The target was a transcriptional regulator from Spelaeicoccus albus with an XRE-family helix-turn-helix domain, a fold that typically binds DNA; the sequence used may be only one domain of the protein. Target sequence: MRHPKIRERVAANIRARRIEAGLSQEQLAKLAGVERKTINRTEAIRTSPRIDVLGAIAEALNSSVEDLIRAD

The binder was a nanobody of 117 residues, and both chains are numbered sequentially from their first residue. Starting design: QVQLVESGGGLVQPGGSLRLSCAASRSLDSFLLMGWYRQAPGKERESVASHFSNGSTDYADSVKGRFTISRDNAKNTVYLQMNSLKPEDTAVYYCTTYERGRRGASWGQGTQVTVSS

Folding the sequences together gives this model.
């Protein structure tokens, strides 16, 4: 796995914001216009989403790509 | 902060019907998702029905064909029509919304639905 720390960070940020928003993975996928398996695999650190997919997820979470990539 | 007030719960016999209402303190146009969840004692909260801003709807398999989510934009109200009620539908039902530009969901206080003879 290339760049495991950034993939872990993105997964954690997406999951935390999704739970805060009260969304299932299926609901987030529908809002983002992606398949549920895309959300599931990204949160499980089994895939690295393309930048346009990450942008759609960020928008659905009322967030930004910057916020999803950023370390806290 | 949007306020959500559920009403319409109560005691009903199996096979009966109820309509739940969720009145929002502002226009429904700002909501990306509006939905109903339920929680029975000792169980996890589960999604029952969802109405997305694009007009699509989703339902839990256990309620498909029996429950219908709808909205009245003029009244800022979301409805859950529950038909052919069964004892396993007994739960507290919560209205929830996810609003454009906000990070967290809003939840109502809940309304009790009890289905028994």
């Amino acid at each position: 796995m290339r760049h495991p720390k950034i993939r872990e960070r993105v997964a954690a940020n997406i999951r935390a914001r999704r739970i805060e928003a009260g969304l299932s993975q299926e609901q987030l996928a529908k809002l983002a216009g992606v398949e549920r398996k895309t959300i599931n695999r990204t949160e499980a650190i089994r895939t690295s989403p393309r930048i346009d997919v990450l942008g759609a997820i960020a928008e659905a979470l009322n967030s930004s790509v910057e916020d999803l990539i950023r370390a806290d | 902060q949007v306020q959500l007030v559920e009403s319409g719960g109560g005691l009903v016999q199996p096979g009966g019907s109820l309509r739940l209402s969720c009145a929002a303190s502002r226009s429904l146009d700002s909501f990306l998702l509006m939905g109903w969840y339920r929680q029975a004692p000792g169980k996890e909260r589960e999604s029952v029905a969802s109405h997305f801003s694009n007009g699509s709807t989703d339902y839990a398999d256990s309620v498909k064909g029996r429950f219908t989510i709808s909205r009245d934009n003029a009244k800022n109200t979301v409805y859950l029509q529950m038909n052919s009620l069964k004892p396993e539908d007994t739960a507290v039902y919560y209205c929830t919304t996810y609003e454009r530009g906000r990070r967290g969901a809003s939840w109502g206080q809940g309304t009790q639905v009890t289905v028994s003879s």

Structures and outcomes alike were computed with a prediction model, not measured, and may not reflect real binding.

In its modelled pose, the nanobody sat on two neighboring patches of the target. One ran from Glu20 through the Gly22-Leu23-Ser24 loop to Gln27, Lys30 and Leu31; the other was the stretch from Glu59 to Asn62. Tyr98, in CDR3, bridged them: its ring lay against Ala21, Leu23, Leu31 and Leu61, while it also hydrogen-bonded to Asn62 and to the backbones of Ala60 and Leu61. Further along CDR3, Glu99, Gly101 and Arg102 each used their own backbone to hydrogen-bond Asn62, Arg103 formed a salt bridge with Glu20, and Ala105 paired backbone to backbone with Glu20. Leu33 of CDR1 and Phe52 of CDR2 covered Gln27, with Phe52 reaching on to Lys30 and Leu31. Ser50 hydrogen-bonded Gln27, Asp58 paired with Lys30, and the framework residue Tyr37 hydrogen-bonded the backbone of Gly22.

**Step 1: Arg102 and Arg103**

The first mutations were Arg102 to Met and Arg103 to Gly, both in CDR3. Arg102 had hydrogen-bonded Asn62 through its backbone. Arg103 had made the salt bridge with Glu20, though it also lay near the like-charged Arg17. Binding was examined for the double variant, and the predicted result was a loss relative to the template, which stayed as it was. Neither new residue was placed with confidence. Glycine cannot replace arginine's charge opposite Glu20, a likely part of the cost, but the two mutations were not separated.

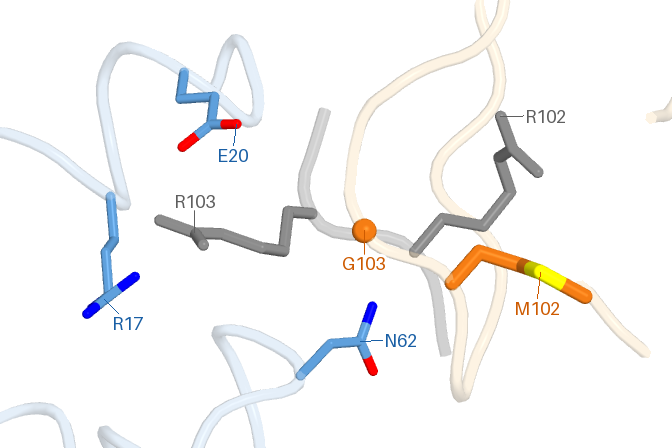
Close-up of Arg102 to Met and Arg103 to Gly near target residues Arg17, Glu20 and Asn62, with old side chains gray, new ones orange and target residues blue. Only one of the repeated predictions is pictured each time, with dashes for its possible hydrogen bonds; the description keeps to bonds found in a majority of the models.

**Step 2: Glu99 and Gly101**

Next came Glu99 to His and Gly101 to Asn, again in CDR3. Both original residues had hydrogen-bonded Asn62 through their backbones. For this pair, the model expected binding to fall, and the template was kept. Both backbone hydrogen bonds were still present in the variant, so the listed contacts do not explain the loss, nor do they show which mutation caused it.

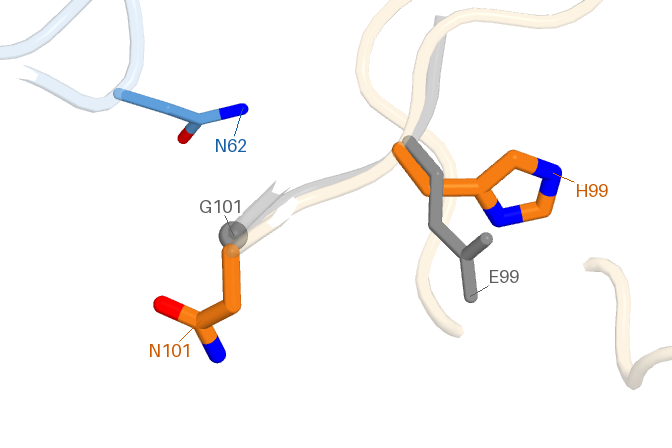
Close-up of Glu99 to His and Gly101 to Asn beside the target's Asn62.

**Step 3: Phe52 and Tyr98**

This step joined Phe52 to Tyr in CDR2 with Tyr98 to Phe in CDR3. Phe52 had packed against Gln27, Lys30 and Leu31; Tyr98 had combined broad ring packing with its hydrogen bonds to Ala60, Leu61 and Asn62. The model suggested that the pair left affinity for the target higher than before, and both mutations were carried forward. Tyr52 kept the same three neighbors. Phe98 gave up the hydrogen bonds but stayed against Ala21, Leu23, Leu31 and Leu61, and now packed on Asn62 as well. A ring without a hydroxyl may suit these largely nonpolar surroundings, though the gain belongs to the pair.

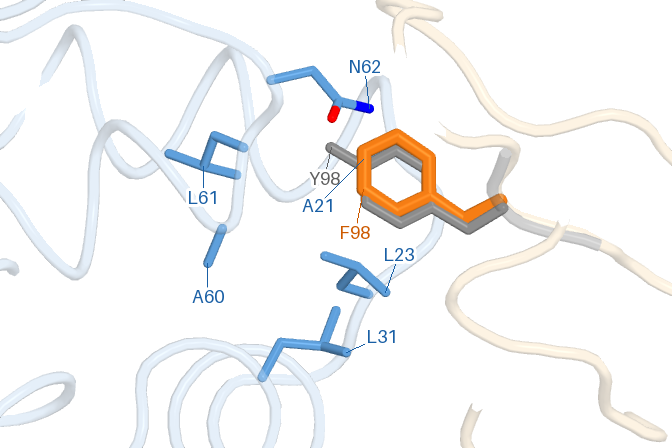
Close-up of Tyr98 to Phe among target residues Ala21, Leu23, Leu31, Ala60, Leu61 and Asn62.

**Step 4: Arg100**

Arg100 to Ser changed a CDR3 residue that had only grazed Asn62. If the binder underwent this mutation, its complex with the target was predicted to form less readily, so the template remained unchanged. Ser100 touched Asn62 just as lightly, but nearby Arg103 lost its salt bridge with Glu20. The loss of a positive charge at position 100 may matter more than the residue's direct contact.

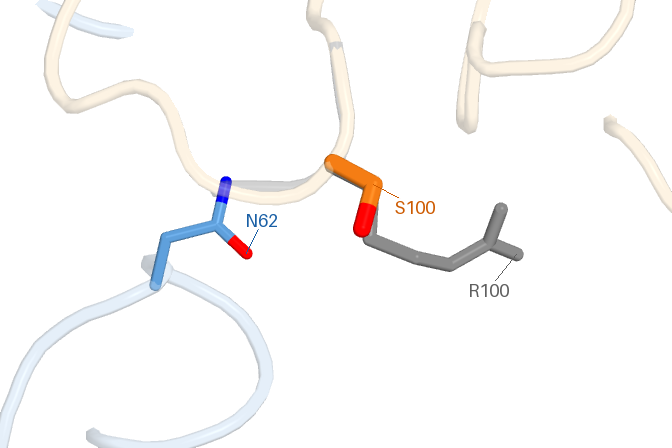
Close-up of Arg100 to Ser beside the target's Asn62.

**Step 5: Ala105**

Ala105 to Gly removed a single methyl group near the end of CDR3. The alanine had packed on Ala21 and paired backbone to backbone with Glu20. Given this mutation, the binder would likely bind the target better, according to the prediction, and Gly105 joined the template. The backbone pairing with Glu20 survived, while the packing on Ala21 went. That packing was apparently dispensable, but the contacts do not show where the gain came from.

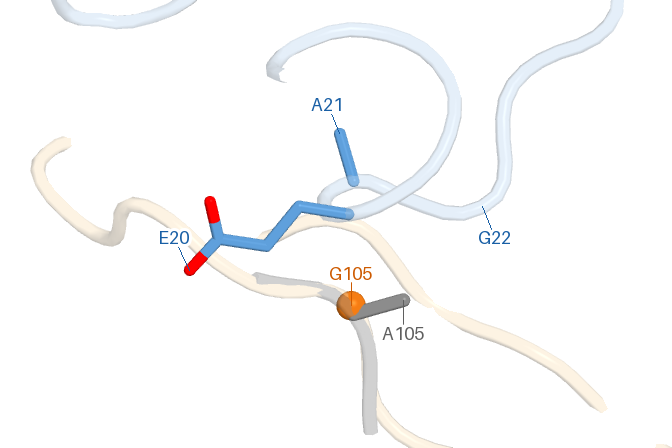
Close-up of Ala105 to Gly near target residues Glu20, Ala21 and Gly22.

**Step 6: Arg103**

Arg103 to His tested this CDR3 position alone. The arginine had packed on Glu20 and formed a salt bridge with it, with Arg17 close by. In the model, the change seemed to hurt, and the arginine was retained. His103 instead paired backbone to backbone with Ala21, and the contacts with Glu20 were gone. Histidine is often uncharged near neutral pH, so it is probably a weaker partner for an acidic residue.

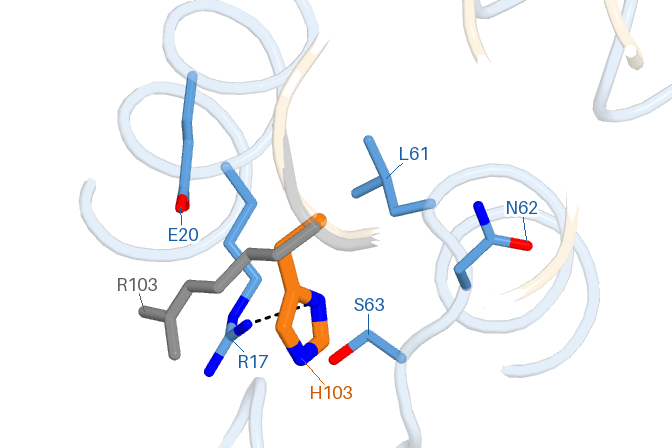
Close-up of Arg103 to His near target residues Arg17, Glu20, Leu61, Asn62 and Ser63.

**Step 7: Gly101**

Gly101 to Pro put a rigid residue where a flexible one had hydrogen-bonded Asn62 through its backbone. The Pro101 variant was examined for binding, and the predicted result was a large loss relative to the template, which was left alone. The model could not place Pro101 confidently against the target. Proline's ring restricts the backbone, and this stretch of CDR3 probably cannot accommodate that.

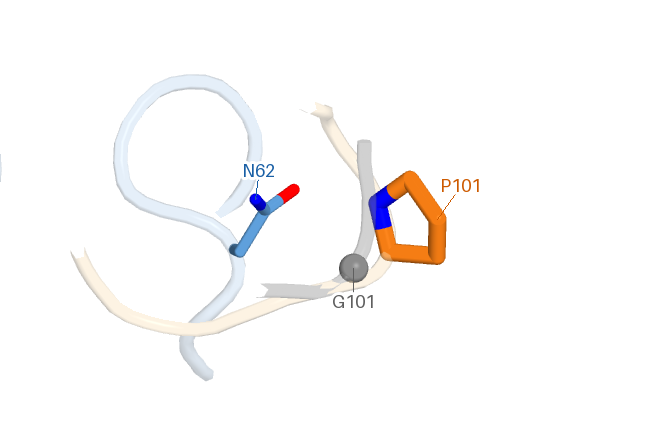
Close-up of Gly101 to Pro beside the target's Asn62.

**Step 8: Leu32 and Gly104**

Here Leu32 to Met in CDR1 was combined with Gly104 to Ala in CDR3. Leu32 had made only slight contact with Leu31, Ala60 and Asn62, and Gly104 had been equally marginal beside Glu20 and Ala21. For the two together, the model expected binding to rise, and both entered the template. Met32 now packed firmly on Leu31 and Ala60, Ala104 remained marginal, and Tyr37 gained a hydrogen bond to the backbone of Ser24. Methionine's long, flexible, nonpolar side chain plausibly suits that greasy spot, but Ala104 was never tested separately.

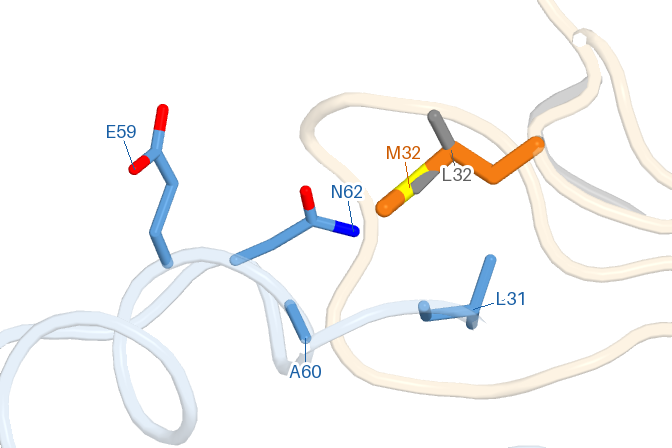
Close-up of Leu32 to Met near target residues Leu31, Glu59, Ala60 and Asn62.

**Step 9: Ser56 and Arg102**

Ser56 to Asp in CDR2 was paired with Arg102 to Thr in CDR3. Ser56 had no steady contact with the target; Arg102 had its backbone hydrogen bond to Asn62. The model suggested that this pair left affinity about where it was, so neither mutation was adopted. Asp56 packed on Lys30 and formed a salt bridge with it, but Asp58 lost its own. One acid seems to have taken over the other's partner, with little net benefit. Thr102 kept the backbone hydrogen bond.

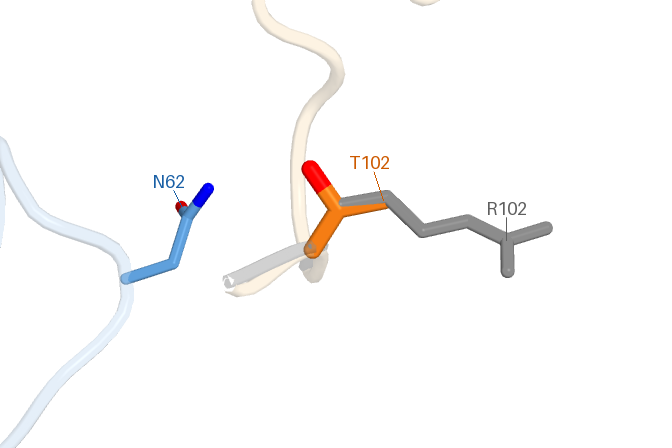
Close-up of Arg102 to Thr beside the target's Asn62.

**Step 10: Arg102**

Arg102 to Thr was then made alone, again replacing a residue that had met Asn62 through its backbone. If the binder underwent this mutation, its complex with the target was predicted to form about as readily, and the template did not change. Thr102 made the same backbone hydrogen bond. The contact does not depend directly on the side chain, which may be why the swap was tolerated.

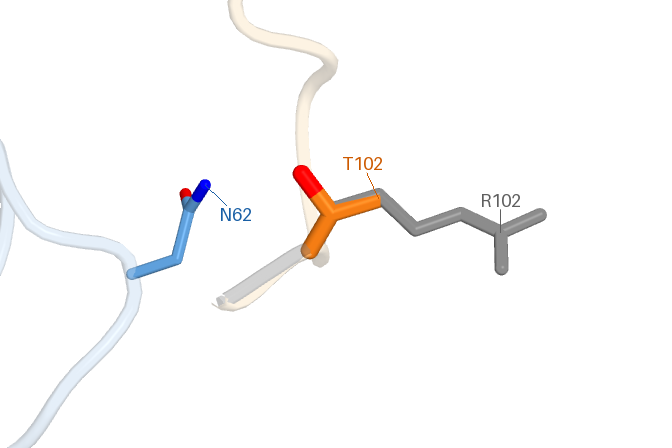
Close-up of Arg102 to Thr, made alone, beside the target's Asn62.

**Step 11: Ser56 and Thr97**

Ser56 to Asp returned, now with Thr97 to Leu in CDR3. Ser56 had lacked a steady partner, and Thr97 had only brushed Ala21. Given both mutations, the binder would likely bind the target no differently, by the model's estimate; the template stood. Asp56 again took the salt bridge to Lys30 while Asp58 lost it. Leu97 had no steady contact. Around them, Ser47 hydrogen-bonded Gln27, Trp107 packed on Gly22, and Phe98 exchanged Asn62 for Leu31. These gains and losses apparently balanced.

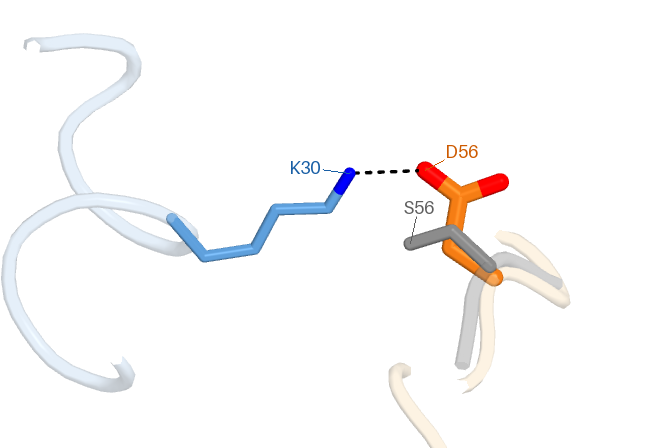
Close-up of Ser56 to Asp near the target's Lys30.

**Step 12: Phe98**

Phe98 to Leu replaced the aromatic ring at the center of CDR3's contact, which had packed on Ala21, Leu23, Leu61 and Asn62. The change seemed to hurt in the prediction, and Phe98 was kept. Leu98 still reached Ala21 and Leu23 but not Leu61 or Asn62. Met32 picked up Asn62 and Leu33 picked up Leu31, without making good the loss. Leucine is smaller and has no flat ring, so it probably fills this site less well.

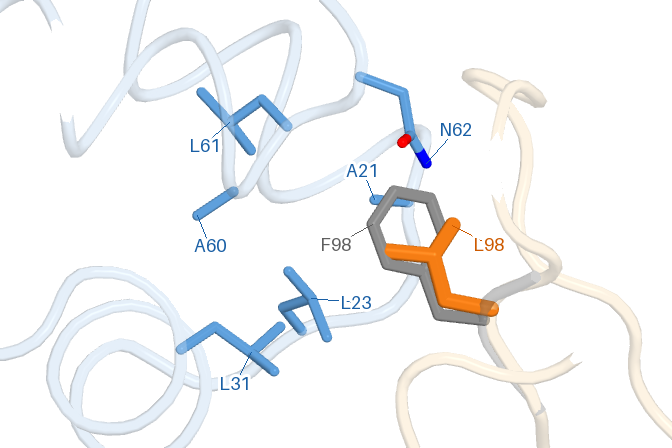
Close-up of Phe98 to Leu among target residues Ala21, Leu23, Leu31, Ala60, Leu61 and Asn62.

**Step 13: Gly105**

Gly105 to Thr added a branched, polar side chain where glycine had paired backbone to backbone with Glu20. Binding was examined for the Thr105 variant, and the predicted result was rough parity with the template, which kept its glycine. Thr105 paired with the backbone of Ala21 instead, and its side chain hydrogen-bonded that same backbone. Phe98 also packed on Leu31, but Tyr37 lost its hydrogen bonds to the backbones of Gly22 and Ser24. The new polar contacts may have offset those lost.

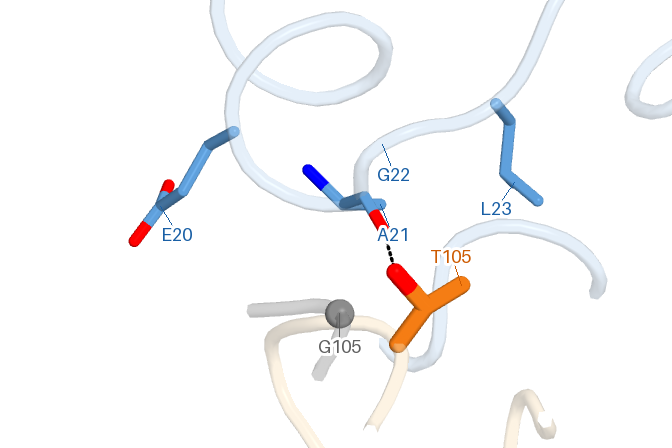
Close-up of Gly105 to Thr near target residues Glu20, Ala21, Gly22 and Leu23.

**Step 14: Thr97 and Arg102**

Thr97 to Leu and Arg102 to Thr were combined in CDR3. Thr97 had barely met Ala21, and Arg102 had held Asn62 through its backbone. For this pair, the model expected binding to hold, and the template was unchanged. Leu97 made no steady contact, Thr102 kept the backbone hydrogen bond, and Phe98 moved its packing from Asn62 to Leu31. Neither original side chain had been doing much at the interface, which fits the small effect.

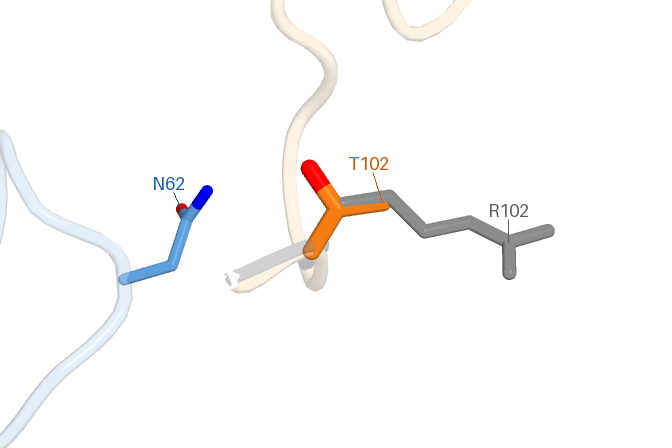
Close-up of Arg102 to Thr, made together with Thr97 to Leu, beside the target's Asn62.

**Step 15: Leu33 and Gly101**

Leu33 to Trp in CDR1 was made with Gly101 to Pro in CDR3. Leu33 had packed on Gln27, and Gly101 had hydrogen-bonded Asn62 through its backbone. The model suggested that the pair left affinity for the target much lower than before, so the template was retained. Trp33 covered Leu23 as well as Gln27, and Ser47 gained a hydrogen bond to Gln27, but Pro101 only skimmed Asn62. Proline's rigidity is again a likely cause, given the large predicted loss it brought alone; the effect of Trp33 cannot be read from this pair.

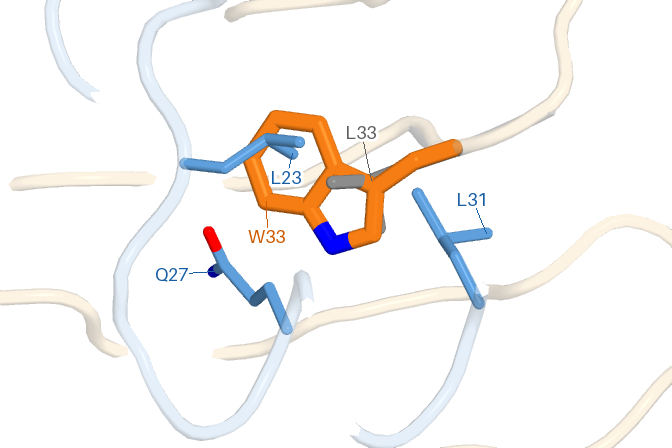
Close-up of Leu33 to Trp near target residues Leu23, Gln27 and Leu31.

**Step 16: Tyr52 and Glu99**

Tyr52 to Gly in CDR2 was joined to Glu99 to Arg in CDR3. Tyr52 had packed on Gln27, Lys30 and Leu31, while Glu99 had hydrogen-bonded Asn62 through its backbone. If the binder underwent both mutations, its complex with the target was predicted to form far less readily, and neither was kept. The model found no reliable placement for either new residue. Glycine has no side chain with which to cover the Gln27-Leu31 surface, a probable contributor, but the charge reversal at position 99 was not tested apart from it.

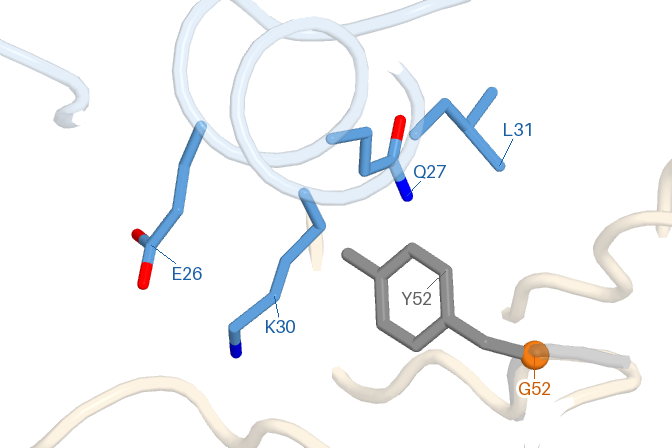
Close-up of Tyr52 to Gly, with the variant laid onto the earlier design's pose, near target residues Glu26, Gln27, Lys30 and Leu31.

**Step 17: Tyr52**

Tyr52 to Trp exchanged one aromatic residue for a larger one at the same CDR2 position, where tyrosine had covered Gln27, Lys30 and Leu31. Given this mutation, the binder would likely bind the target far worse, in the model's view, so Tyr52 stayed. Trp52 touched the same three residues. Ser56 even gained a hydrogen bond to Lys30, and Asp58 no longer lay close to Glu26, while Phe98 traded Asn62 for Leu31. The contacts do not account for so large a drop; the extra bulk may fit poorly.

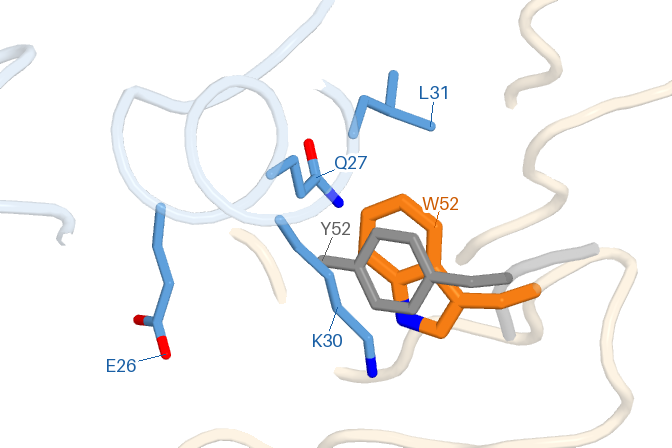
Close-up of Tyr52 to Trp near target residues Glu26, Gln27, Lys30 and Leu31.

**Step 18: Arg100**

Arg100 to Lys kept the positive charge at a CDR3 position that had only grazed Asn62. In the prediction, the change seemed to do almost nothing, and the template kept its arginine. Lys100 grazed Asn62 in the same way. Together with the loss predicted for Ser100, this suggests that the charge matters more here than the exact side chain.

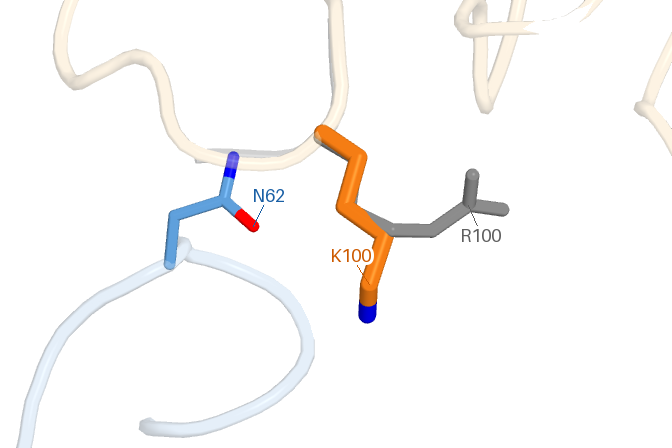
Close-up of Arg100 to Lys beside the target's Asn62.

**Step 19: Ser50 and Gly101**

Ser50 to Gln in CDR2 was paired with Gly101 to His in CDR3. Ser50 had hydrogen-bonded Gln27, and Gly101 had hydrogen-bonded Asn62 through its backbone. Binding was examined for this pair, and the predicted result was a loss relative to the template, which was not replaced. Gln50 made only slight contact with Gln27, though Ser47 gained a hydrogen bond there. His101 kept its backbone hydrogen bond, but Tyr37 lost the one to the backbone of Ser24. The longer side chain at position 50 may have disturbed a compact contact, yet the two mutations cannot be separated.

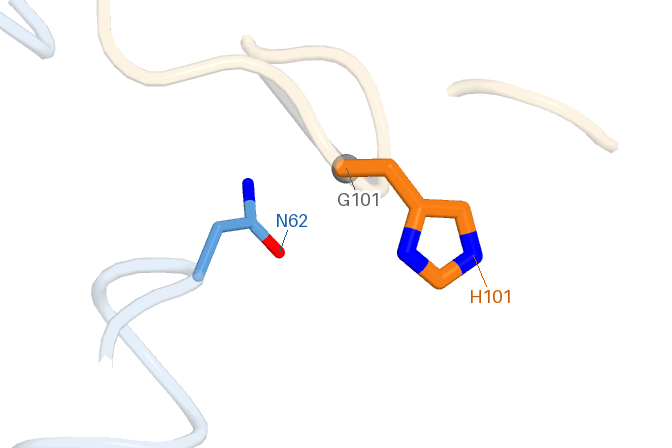
Close-up of Gly101 to His beside the target's Asn62.

**The final design**

The best design overall was the template left by step 8. It differed from the start by Leu32 to Met, Phe52 to Tyr, Tyr98 to Phe, Gly104 to Ala and Ala105 to Gly, and its predicted improvement over the start was large. Final sequence: QVQLVESGGGLVQPGGSLRLSCAASRSLDSFMLMGWYRQAPGKERESVASHYSNGSTDYADSVKGRFTISRDNAKNTVYLQMNSLKPEDTAVYYCTTFERGRRAGSWGQGTQVTVSS

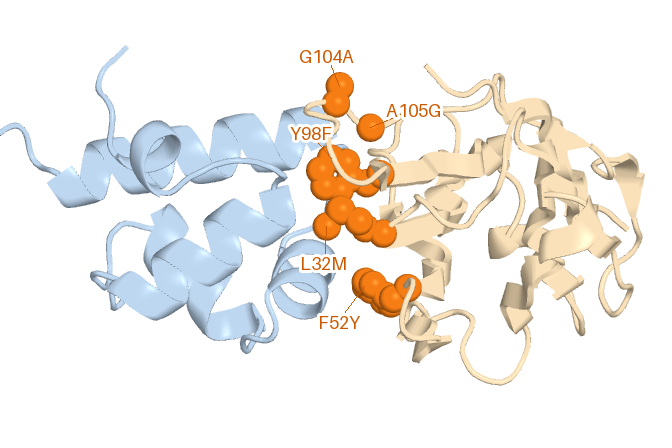
The whole final complex, with the target pale blue, the binder pale orange, and the side chains that differ from the start shown as orange spheres.

**What this target wants from a binder**

The predictions favor an aromatic, largely nonpolar anchor at position 98, set against the target's Ala21, Leu23, Leu61 and Asn62. Phenylalanine arrived as part of a favorable pair, and leucine alone was worse. At position 52, tyrosine is favored over Gln27, Lys30 and Leu31: tryptophan alone was far worse, while glycine was far worse alongside another mutation. Methionine at position 32 looks suited to Leu31 and Ala60, although its gain was shared with Ala104.

Around the target's Asn62, backbone contacts seem to matter more than side chains. Gly101 is best left as glycine: proline alone brought a large predicted loss, and asparagine and histidine each appeared in losing pairs. Position 102 tolerated threonine, while methionine was tried only within a losing pair. At 99, glutamate remains the safest choice, though its replacements were never isolated.

Positive charge is favored at 100, where lysine matched arginine and serine did not, and at 103, where arginine faces the target's Glu20 and histidine was worse. Near Lys30, one acid at position 58 appears sufficient, since a second at 56 added nothing clear. Position 105 accepts glycine or threonine about equally, with glycine predicted better than alanine. Serine at 50 is worth keeping for its hydrogen bond to Gln27, with the caution that glutamine was tested only in a pair.